The target is a tetratricopeptide repeat protein from Streptomyces.

Target sequence: MVRAAYDEGRPIPESLARKAAESGDPRGMTVYGIGLGQRGAYTEALHWLGKAAATGDLSAMVVLGTVHLDRGELGEAERHFQRAADRGHDGARLALRQMRARRNGSGH

Starting minibinder: MLTEEEEKNLIKDFKEIRKEGHKKITKKYEKLQKDGKDDDKSVIELIHEFFDDFYDDMEKLAKKYNGDLYEIILYYLAHFS

Backbone model:
């Protein structure tokens, strides 16, 4: 159910995002990856988000999880959310709770 | 816990924030390019300002809808329907 909405207007110009990402800035990598995912370029999105997450950026791990979730790759999404949650990211903890609640349904 | 009306208004607020945020950063970036000042440092600063503005906007929405900051952000990342 949680699915990234396709964006008729990207959050920033893609050329700006790419320039920031290619300069090595983790926030730039994250925003570039988000834009790529929004237009369906998932292989490239996962590449750049993975690079951002490899720097230790917890927000990048959360975004990476949401991209996997949008693709229906629940196991991968959970792994990335868990990585960020283990490191104290409150948004990742929330995302895990939402995934688990949806999988369990009404709770009997 | 959002009512249907609150959810509709939140989505409207997201669209406005995206539109205004995109407009603002595009204008600043085009000025940097026109002036020949679009070096890596300046571009990175612009990206960081955008993230700071985004988080400020999400905090305001969390207050407006009496919700958790990350609940709003996750909803933003997941949804336009």
């Amino acid at each position: 159910m949680v699915r990234a909405a396709y964006d008729e207007g990207r959050p920033i110009p893609e050329s700006l995002a790419r320039k920031a990402a290619e300069s090595g800035d983790p926030r730039g990598m994250t925003v570039y990856g988000i834009g790529l995912g929004q237009r369906g370029a998932y292989t490239e999105a996962l590449h750049w988000l993975g690079k951002a997450a490899a720097t230790g950026d917890l927000s990048a791990m959360v975004v990476l999880g949401t991209v996997h979730l949008d693709r229906g790759e629940l196991g991968e999404a959970e792994r990335h959310f868990q990585r960020a949650a283990d490191r104290g990211h409150d948004g990742a903890r929330l995302a895990l709770r939402q995934m688990r609640a949806r999988r369990n349904g009404s709770g009997h | 816990m959002l009512t249907e009306e609150e959810e509709k208004n939140l989505i409207k607020d997201f669209k406005e924030i995206r539109k205004e945020g995109h407009k603002k950063i595009t204008k600043k970036y085009e000025k940097l390019q026109k002036d020949g000042k679009d070096d890596d440092k300046s571009v990175i600063e612009l990206i960081h300002e955008f993230f700071d503005d985004f988080y400020d906007d999400m905090e305001k929405l969390a207050k407006k809808y009496n919700g958790d900051l990350y609940e709003i952000i996750l909803y933003y990342l997941a949804h336009f329907s």

Every structure and binding outcome here is a computed prediction, with no experimental measurement behind it.

Does R18K/H22R/F51L/A78S compromise binding? Binder R18 hydrogen-bonds to the backbone of target G9, H22 rests on target P11, I12 and P13, and F51 covers target R27 and V31. A78 has no steady partner.

Prediction: Yes, binding is compromised. K18 and L51 keep the old contacts, but R22 only grazes the target. A flexible, charged arginine may suit this proline-rich patch less well than a ring. The starting design remains the current lead.

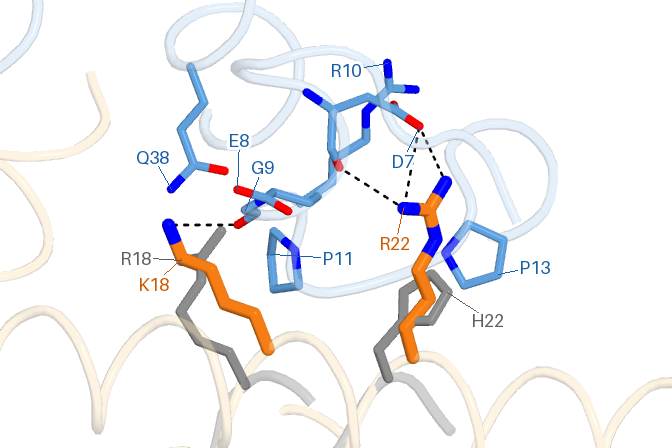
H22R and R18K near target G9, P11 and P13, with old side chains gray, new ones orange and target residues blue. Here and below, any dashes link polar atoms that lie close in one sampled model; the text counts only contacts that most of the models share.

What does H22W/D40I/Y70T/F80I do to binding? Binder H22 sits on target P11 to P13, D40 meets target S23, and Y70 spans target H89, D90 and G91. F80 makes no lasting contact.

Prediction: It weakens binding sharply. W22 trades target P13 for R10, I40 adds target K19, and the shorter T70 loses target H89. Giving up a ring at position 70 may contribute, though the contacts hardly explain so large a drop.

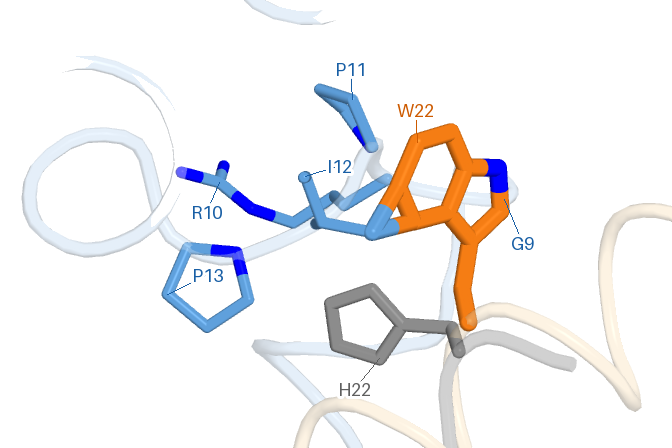
H22W beside target R10, P11, I12 and P13.

Is binding diminished in the R18I/H22D/F50Y/H79A mutant? Binder R18 bonds to target G9, H22 and F50 both touch target P11 and I12, and H79 lies clear of the target.

Prediction: Yes, greatly diminished. The binder shifts, D22 loses target P13 and Y50 loses target P11. Isoleucine's side chain cannot hydrogen-bond, and I18 finds no partner, so the first helix may have lost an anchor.

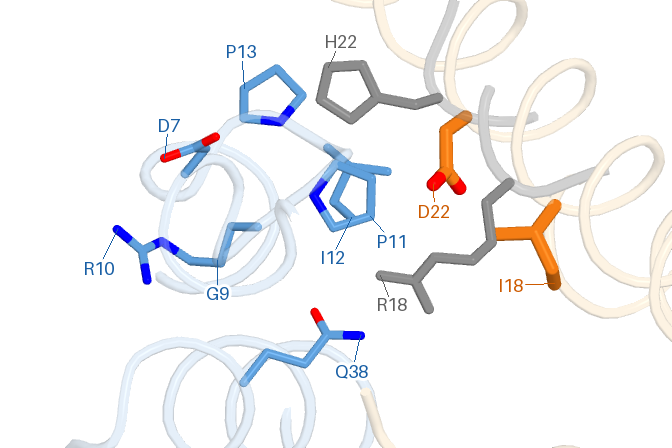
H22D and R18I near target G9, P11, I12 and P13.

Before I44H/I47L/A78Q/F80I goes on an order sheet, would it hurt binding? In the binder's second helix, I44 touches target D25, and I47 lies against target L16, A20 and R27. A78 and F80 have no regular partners.

Prediction: Yes, binding suffers. H44 and Q78 gain hydrogen bonds to target S23 and Q98, but L47 keeps only target R27, and binder H48 swaps its bond to target D25 for one to R27. Leucine branches differently from isoleucine and may fit this nonpolar patch less snugly.

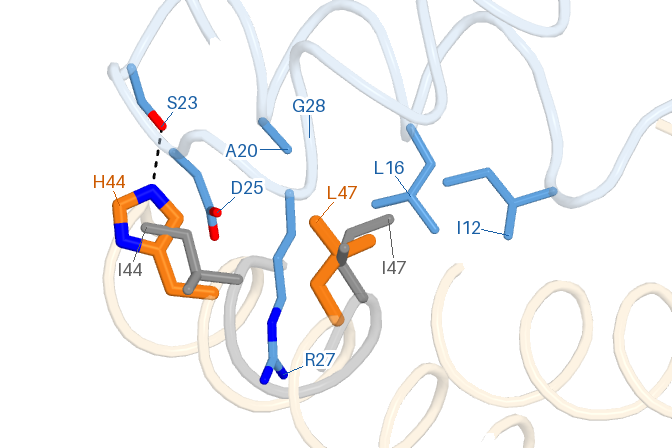
I47L and I44H among target L16, A20, S23, D25 and R27.

Is I11K/H22D/V43I/Y70H bad news for binding? Binder I11 is away from the interface, H22 meets target P11 to P13, V43 touches target L16, K19 and A20, and Y70 lies along target H89 to G91.

Prediction: No, good news: binding rises. In a shifted pose, D22 keeps target P13, I43 keeps L16 and K19, and H70 keeps G91. Binder T26 and Y29 now meet target I12. The reseating may matter more than any one side chain, since H22D also appeared in a much weaker mutant. All four mutations carry forward into the current lead.

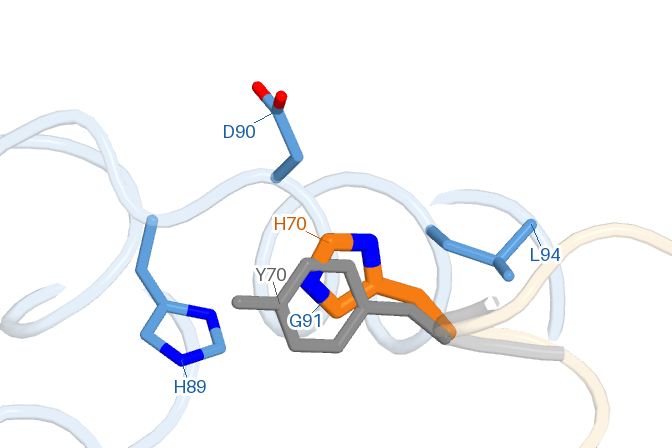
Y70H beside target H89, D90, G91 and L94.

Does D40S/I43E/E71W/L77H compromise binding? Binder I43 contacts target L16 and K19, while L77, in the third helix, rests on target V63 and T66. D40 and E71 just brush target S23 and L94, respectively.

Prediction: Yes, severely. E43 forms a salt bridge with target K19 but leaves L16, and H77 moves to target I34. The shifted pose also puts binder D68 near the like charge of target D90. The salt bridge probably cannot repay the lost hydrophobic packing.

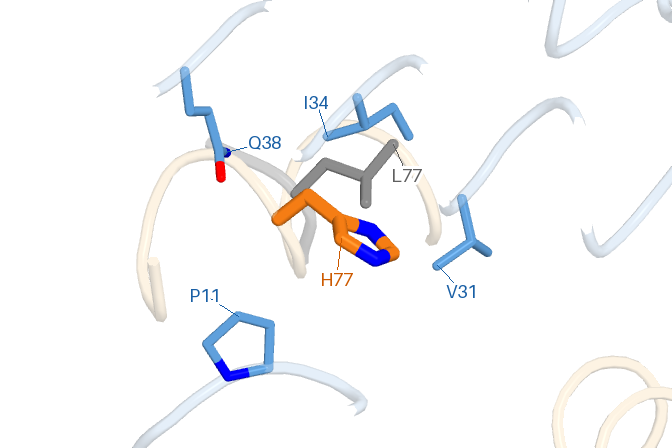
L77H near target V31, I34 and Q38, with the old binder laid onto the new pose.

What does F50Y/F51R/E71Q/A78E do to binding? Binder F50 and F51 both touch target V31, and F51 also covers target R27. E71 and A78 skim target L94 and D70, respectively.

Prediction: Nothing notable; binding holds steady. Y50 and R51 preserve the packing, and Q71 settles against target L94. R51 adds a salt bridge to target D57 and a hydrogen bond to S59, while E78 pairs with target R102. Repulsion between R51 and target R27, plus the cost of stripping water from charges, may cancel these gains. The current lead stays.

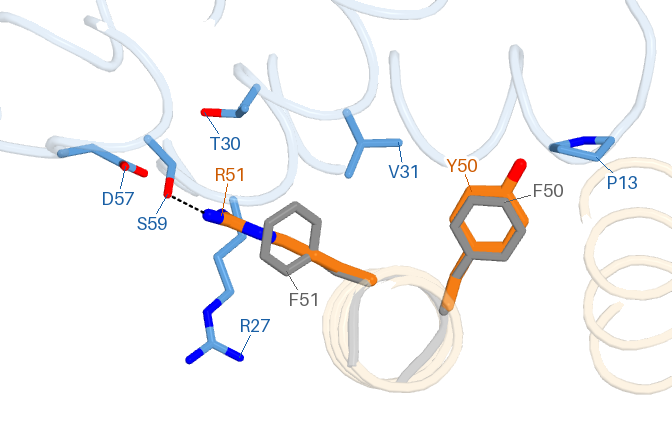
F51R and F50Y near target R27, V31, D57 and S59.

Is binding diminished in the R18K/I47Y/F50D/F80N mutant? Binder I47 nestles among target L16, A17, A20 and V31, with F50 also on V31. F80 touches target Q38, which R18 only grazes.

Prediction: Yes, drastically. The model cannot place this binder reliably, so its new contacts are unknown. Plausibly, tyrosine crowds the space around position 47 while aspartate brings a charge to a nonpolar surface.

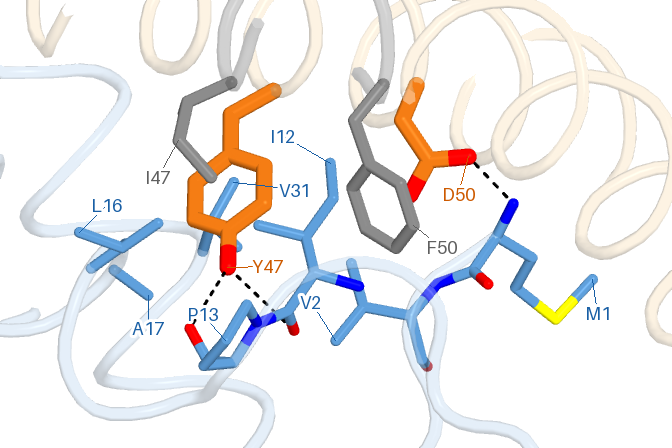
I47Y and F50D with target L16, A17 and V31.

Would ordering R18V/D22M/H48N/H70E mean giving up some binding? Binder H48 hydrogen-bonds to target D25 and leans on R27. D22 touches target P13, H70 touches target G91, and R18 is just within reach of target Q38.

Prediction: Yes, a great deal. The binder moves, and although M22 finds target R10, P11 and I12, V18 has no partner and N48 loses the hydrogen bond. E70 lands near target D90. The missing bond and the facing negative charges are both likely costs.

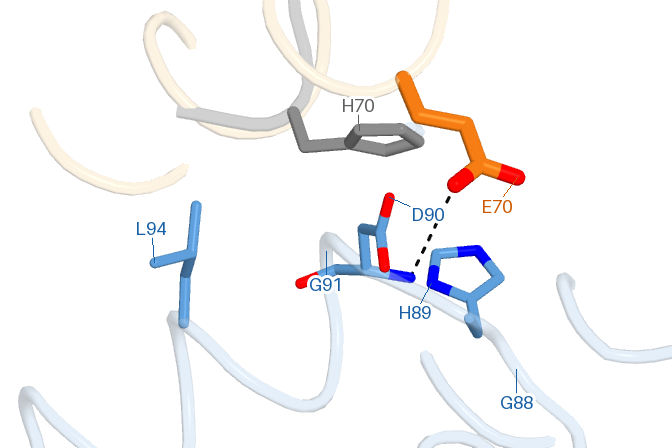
H70E near target H89, D90 and G91.

Does E30A/I44V/E71G/L77K spell trouble for binding? Binder I44 contacts target A20 and D25, and L77 sits on target V63 and T66. E30 and E71 lightly touch target I12 and L94, respectively.

Prediction: Yes, binding suffers badly. The pose changes, V44 loses target A20, and K77 exchanges its packing for a salt bridge with target D70. Together with the L77H mutant, this suggests that position 77 prefers a nonpolar side chain. Glycine at 71 may also loosen the helix.

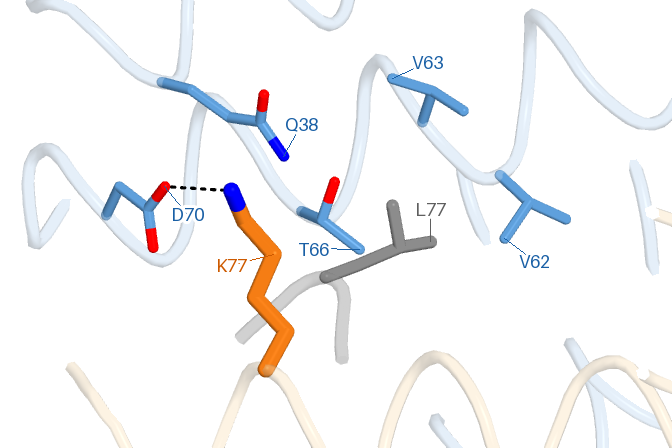
L77K near target V63, T66 and D70.

Does I44V/F51L/L74F/F80M compromise binding? Binder I44 meets target A20 and D25, F51 meets target R27 and V31, L74 meets target L94 and A95, and F80 meets target Q38.

Prediction: Yes, binding is compromised. V44, L51 and M80 keep the same partners, while F74 leaves target L94 and reaches L69 and F81. The ring may be too bulky here, but the contacts offer no clear explanation.

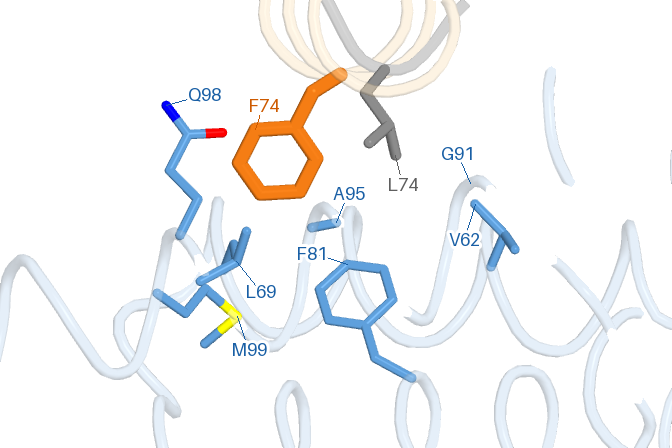
L74F among target L69, F81 and A95.

What does F51L/Y55M/I73L/L74I do to binding? Binder F51 lies over target R27 and V31, and L74 over target L94 and A95. Neither Y55 nor I73 holds a steady contact.

Prediction: It strengthens binding. In a new pose, L51 adds target T30 and S59, M55 reaches target S59, L73 meets target T66, and I74 moves to target T66, L69 and D70. Binder F54 gains target I34, and H70 hydrogen-bonds to target Q98. F51L also appeared in two weaker mutants, so the gain probably reflects a combined fit of the second and third helices. This becomes the current lead, with all four mutations retained.

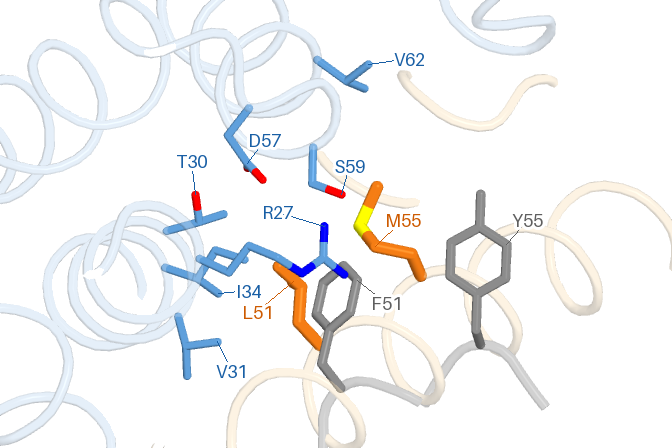
F51L and Y55M beside target R27, T30, V31 and S59.

Is binding diminished in the I25A/D68E/I74A/H79V mutant? Binder I25 touches target P13 and L16, and I74 touches target T66, L69 and D70. D68 skims target L94 and Q98, while H79 has no partner.

Prediction: No, it is essentially undiminished. A25 keeps only target P13 and A74 hardly reaches the target, but E68 rests on target L94 and binder I47 gains target P13. Bulk at 25 and 74 seems dispensable, or these new contacts compensate. The current lead is unchanged.

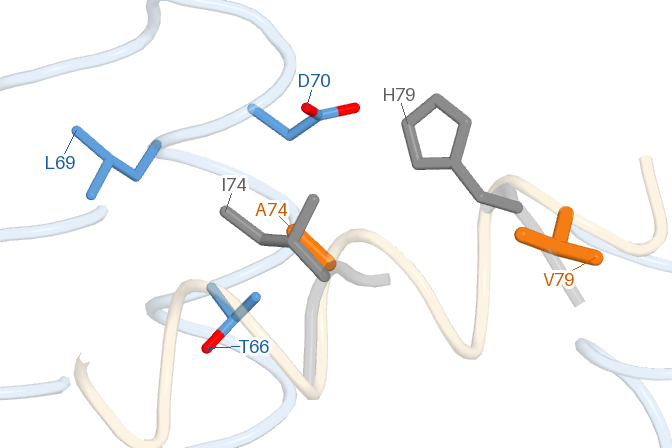
I74A and H79V, shown with target T66, L69 and D70.

Before L51N/F54L/Y76S/F80S is ordered, would it hurt binding? Binder L51 sits among target R27, T30, V31 and S59, and F54 rests on target I34. Y76 and the backbone of F80 both hydrogen-bond to target Q38.

Prediction: Yes, binding suffers heavily. The binder shifts, N51 keeps only target V31, L54 loses its contact, and both serines merely brush target Q38. These smaller side chains probably leave gaps in the packing and unsettle the hydrogen bonds.

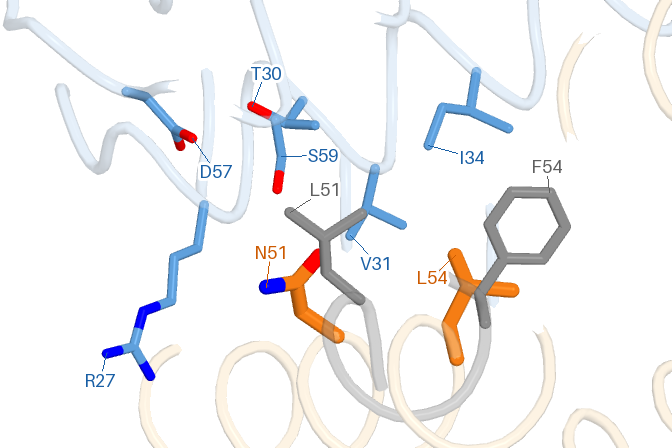
L51N and F54L near target R27, T30, V31 and I34.

Is H70Y/I74A/Y76Q/F80N bad news for binding? Binder H70 lies among target L69, F81 and A95 and hydrogen-bonds to Q98. I74 touches target T66, L69 and D70, while Y76 and F80 bond to target Q38.

Prediction: Yes, binding falls steeply. Y70 still packs, adding target M99, but neither it nor binder E71 bonds to target Q98. Q76 and N80 lose the bonds to target Q38, and A74 only grazes target T66. Since I74A was tolerated earlier, the lost bonds to both glutamines are the likelier cause.

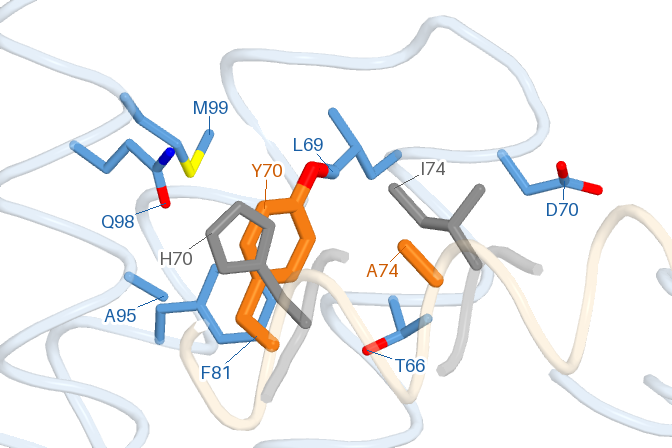
H70Y and I74A near target T66, L69, F81, A95 and Q98.

Does I25L/L51K/E59F/L73F compromise binding? Binder I25 contacts target P13 and L16, L51 contacts target R27, T30, V31 and S59, and L73 contacts target T66. E59 skims target H89 and G91.

Prediction: Yes, severely. L25 keeps its partners, F59 has none, and K51 gains a salt bridge to target D57 but loses S59. F73 moves to target V63, and in the shifted pose binder H70 and E71 lose their bonds to target Q98. Arginine was tolerated at 51 in an earlier lead, so charge alone is a doubtful explanation; the larger F73 may displace the third helix.

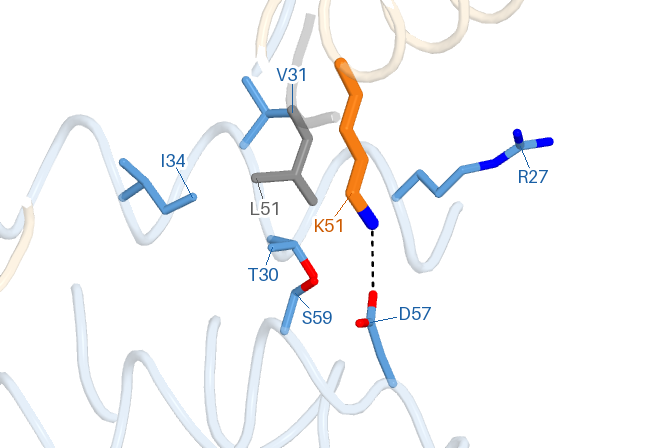
L51K among target R27, T30, V31 and D57.

The best design combines I11K/H22D/V43I/Y70H with F51L/Y55M/I73L/L74I. It is predicted to bind far better than the start, with a confidently modelled interface.

Final minibinder: MLTEEEEKNLKKDFKEIRKEGDKKITKKYEKLQKDGKDDDKSIIELIHEFLDDFMDDMEKLAKKYNGDLHEILIYYLAHFS

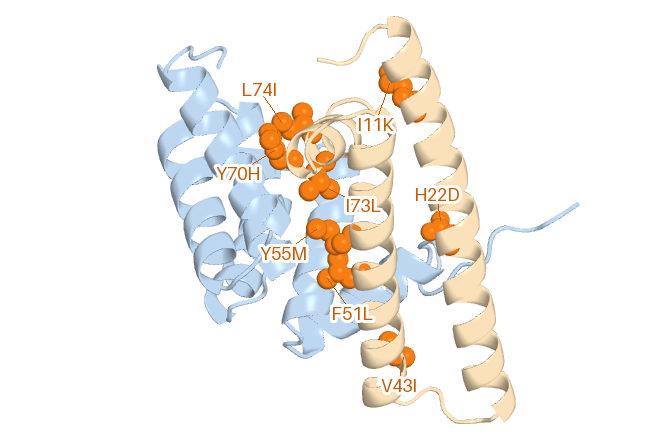
The final complex, with the target pale blue, the binder pale orange and side chains that differ from the start as orange spheres.

Because mutations came in groups, single-position preferences are inferences. The predictions favor a nonpolar face on the binder's second helix: I43, I44 and I47 against target L16, A17 and A20, F50 and L51 around target V31, F54 on target I34, and M55 by target S59. Alongside, binder H48 bonds to target D25 and D52 pairs with target R27. In the first helix, binder I25, T26 and Y29 cover target I12, P13 and L16, though position 25 can be small.

Toward the binder's C-terminus, the predictions favor aliphatic side chains at 73 and 77, near target T66 and I34, while 74 can tolerate alanine. They also favor hydrogen bonds to two target glutamines: binder H70 and E71 hold Q98, and binder R18, Y76 and the backbone of F80 hold Q38.

They disfavor reshaping binder I47, replacing R18 or F80, putting polar side chains at 43 or 77, and placing acidic residues beside target D90. New salt bridges bring no predicted gain in mutants that give up hydrophobic packing to make them.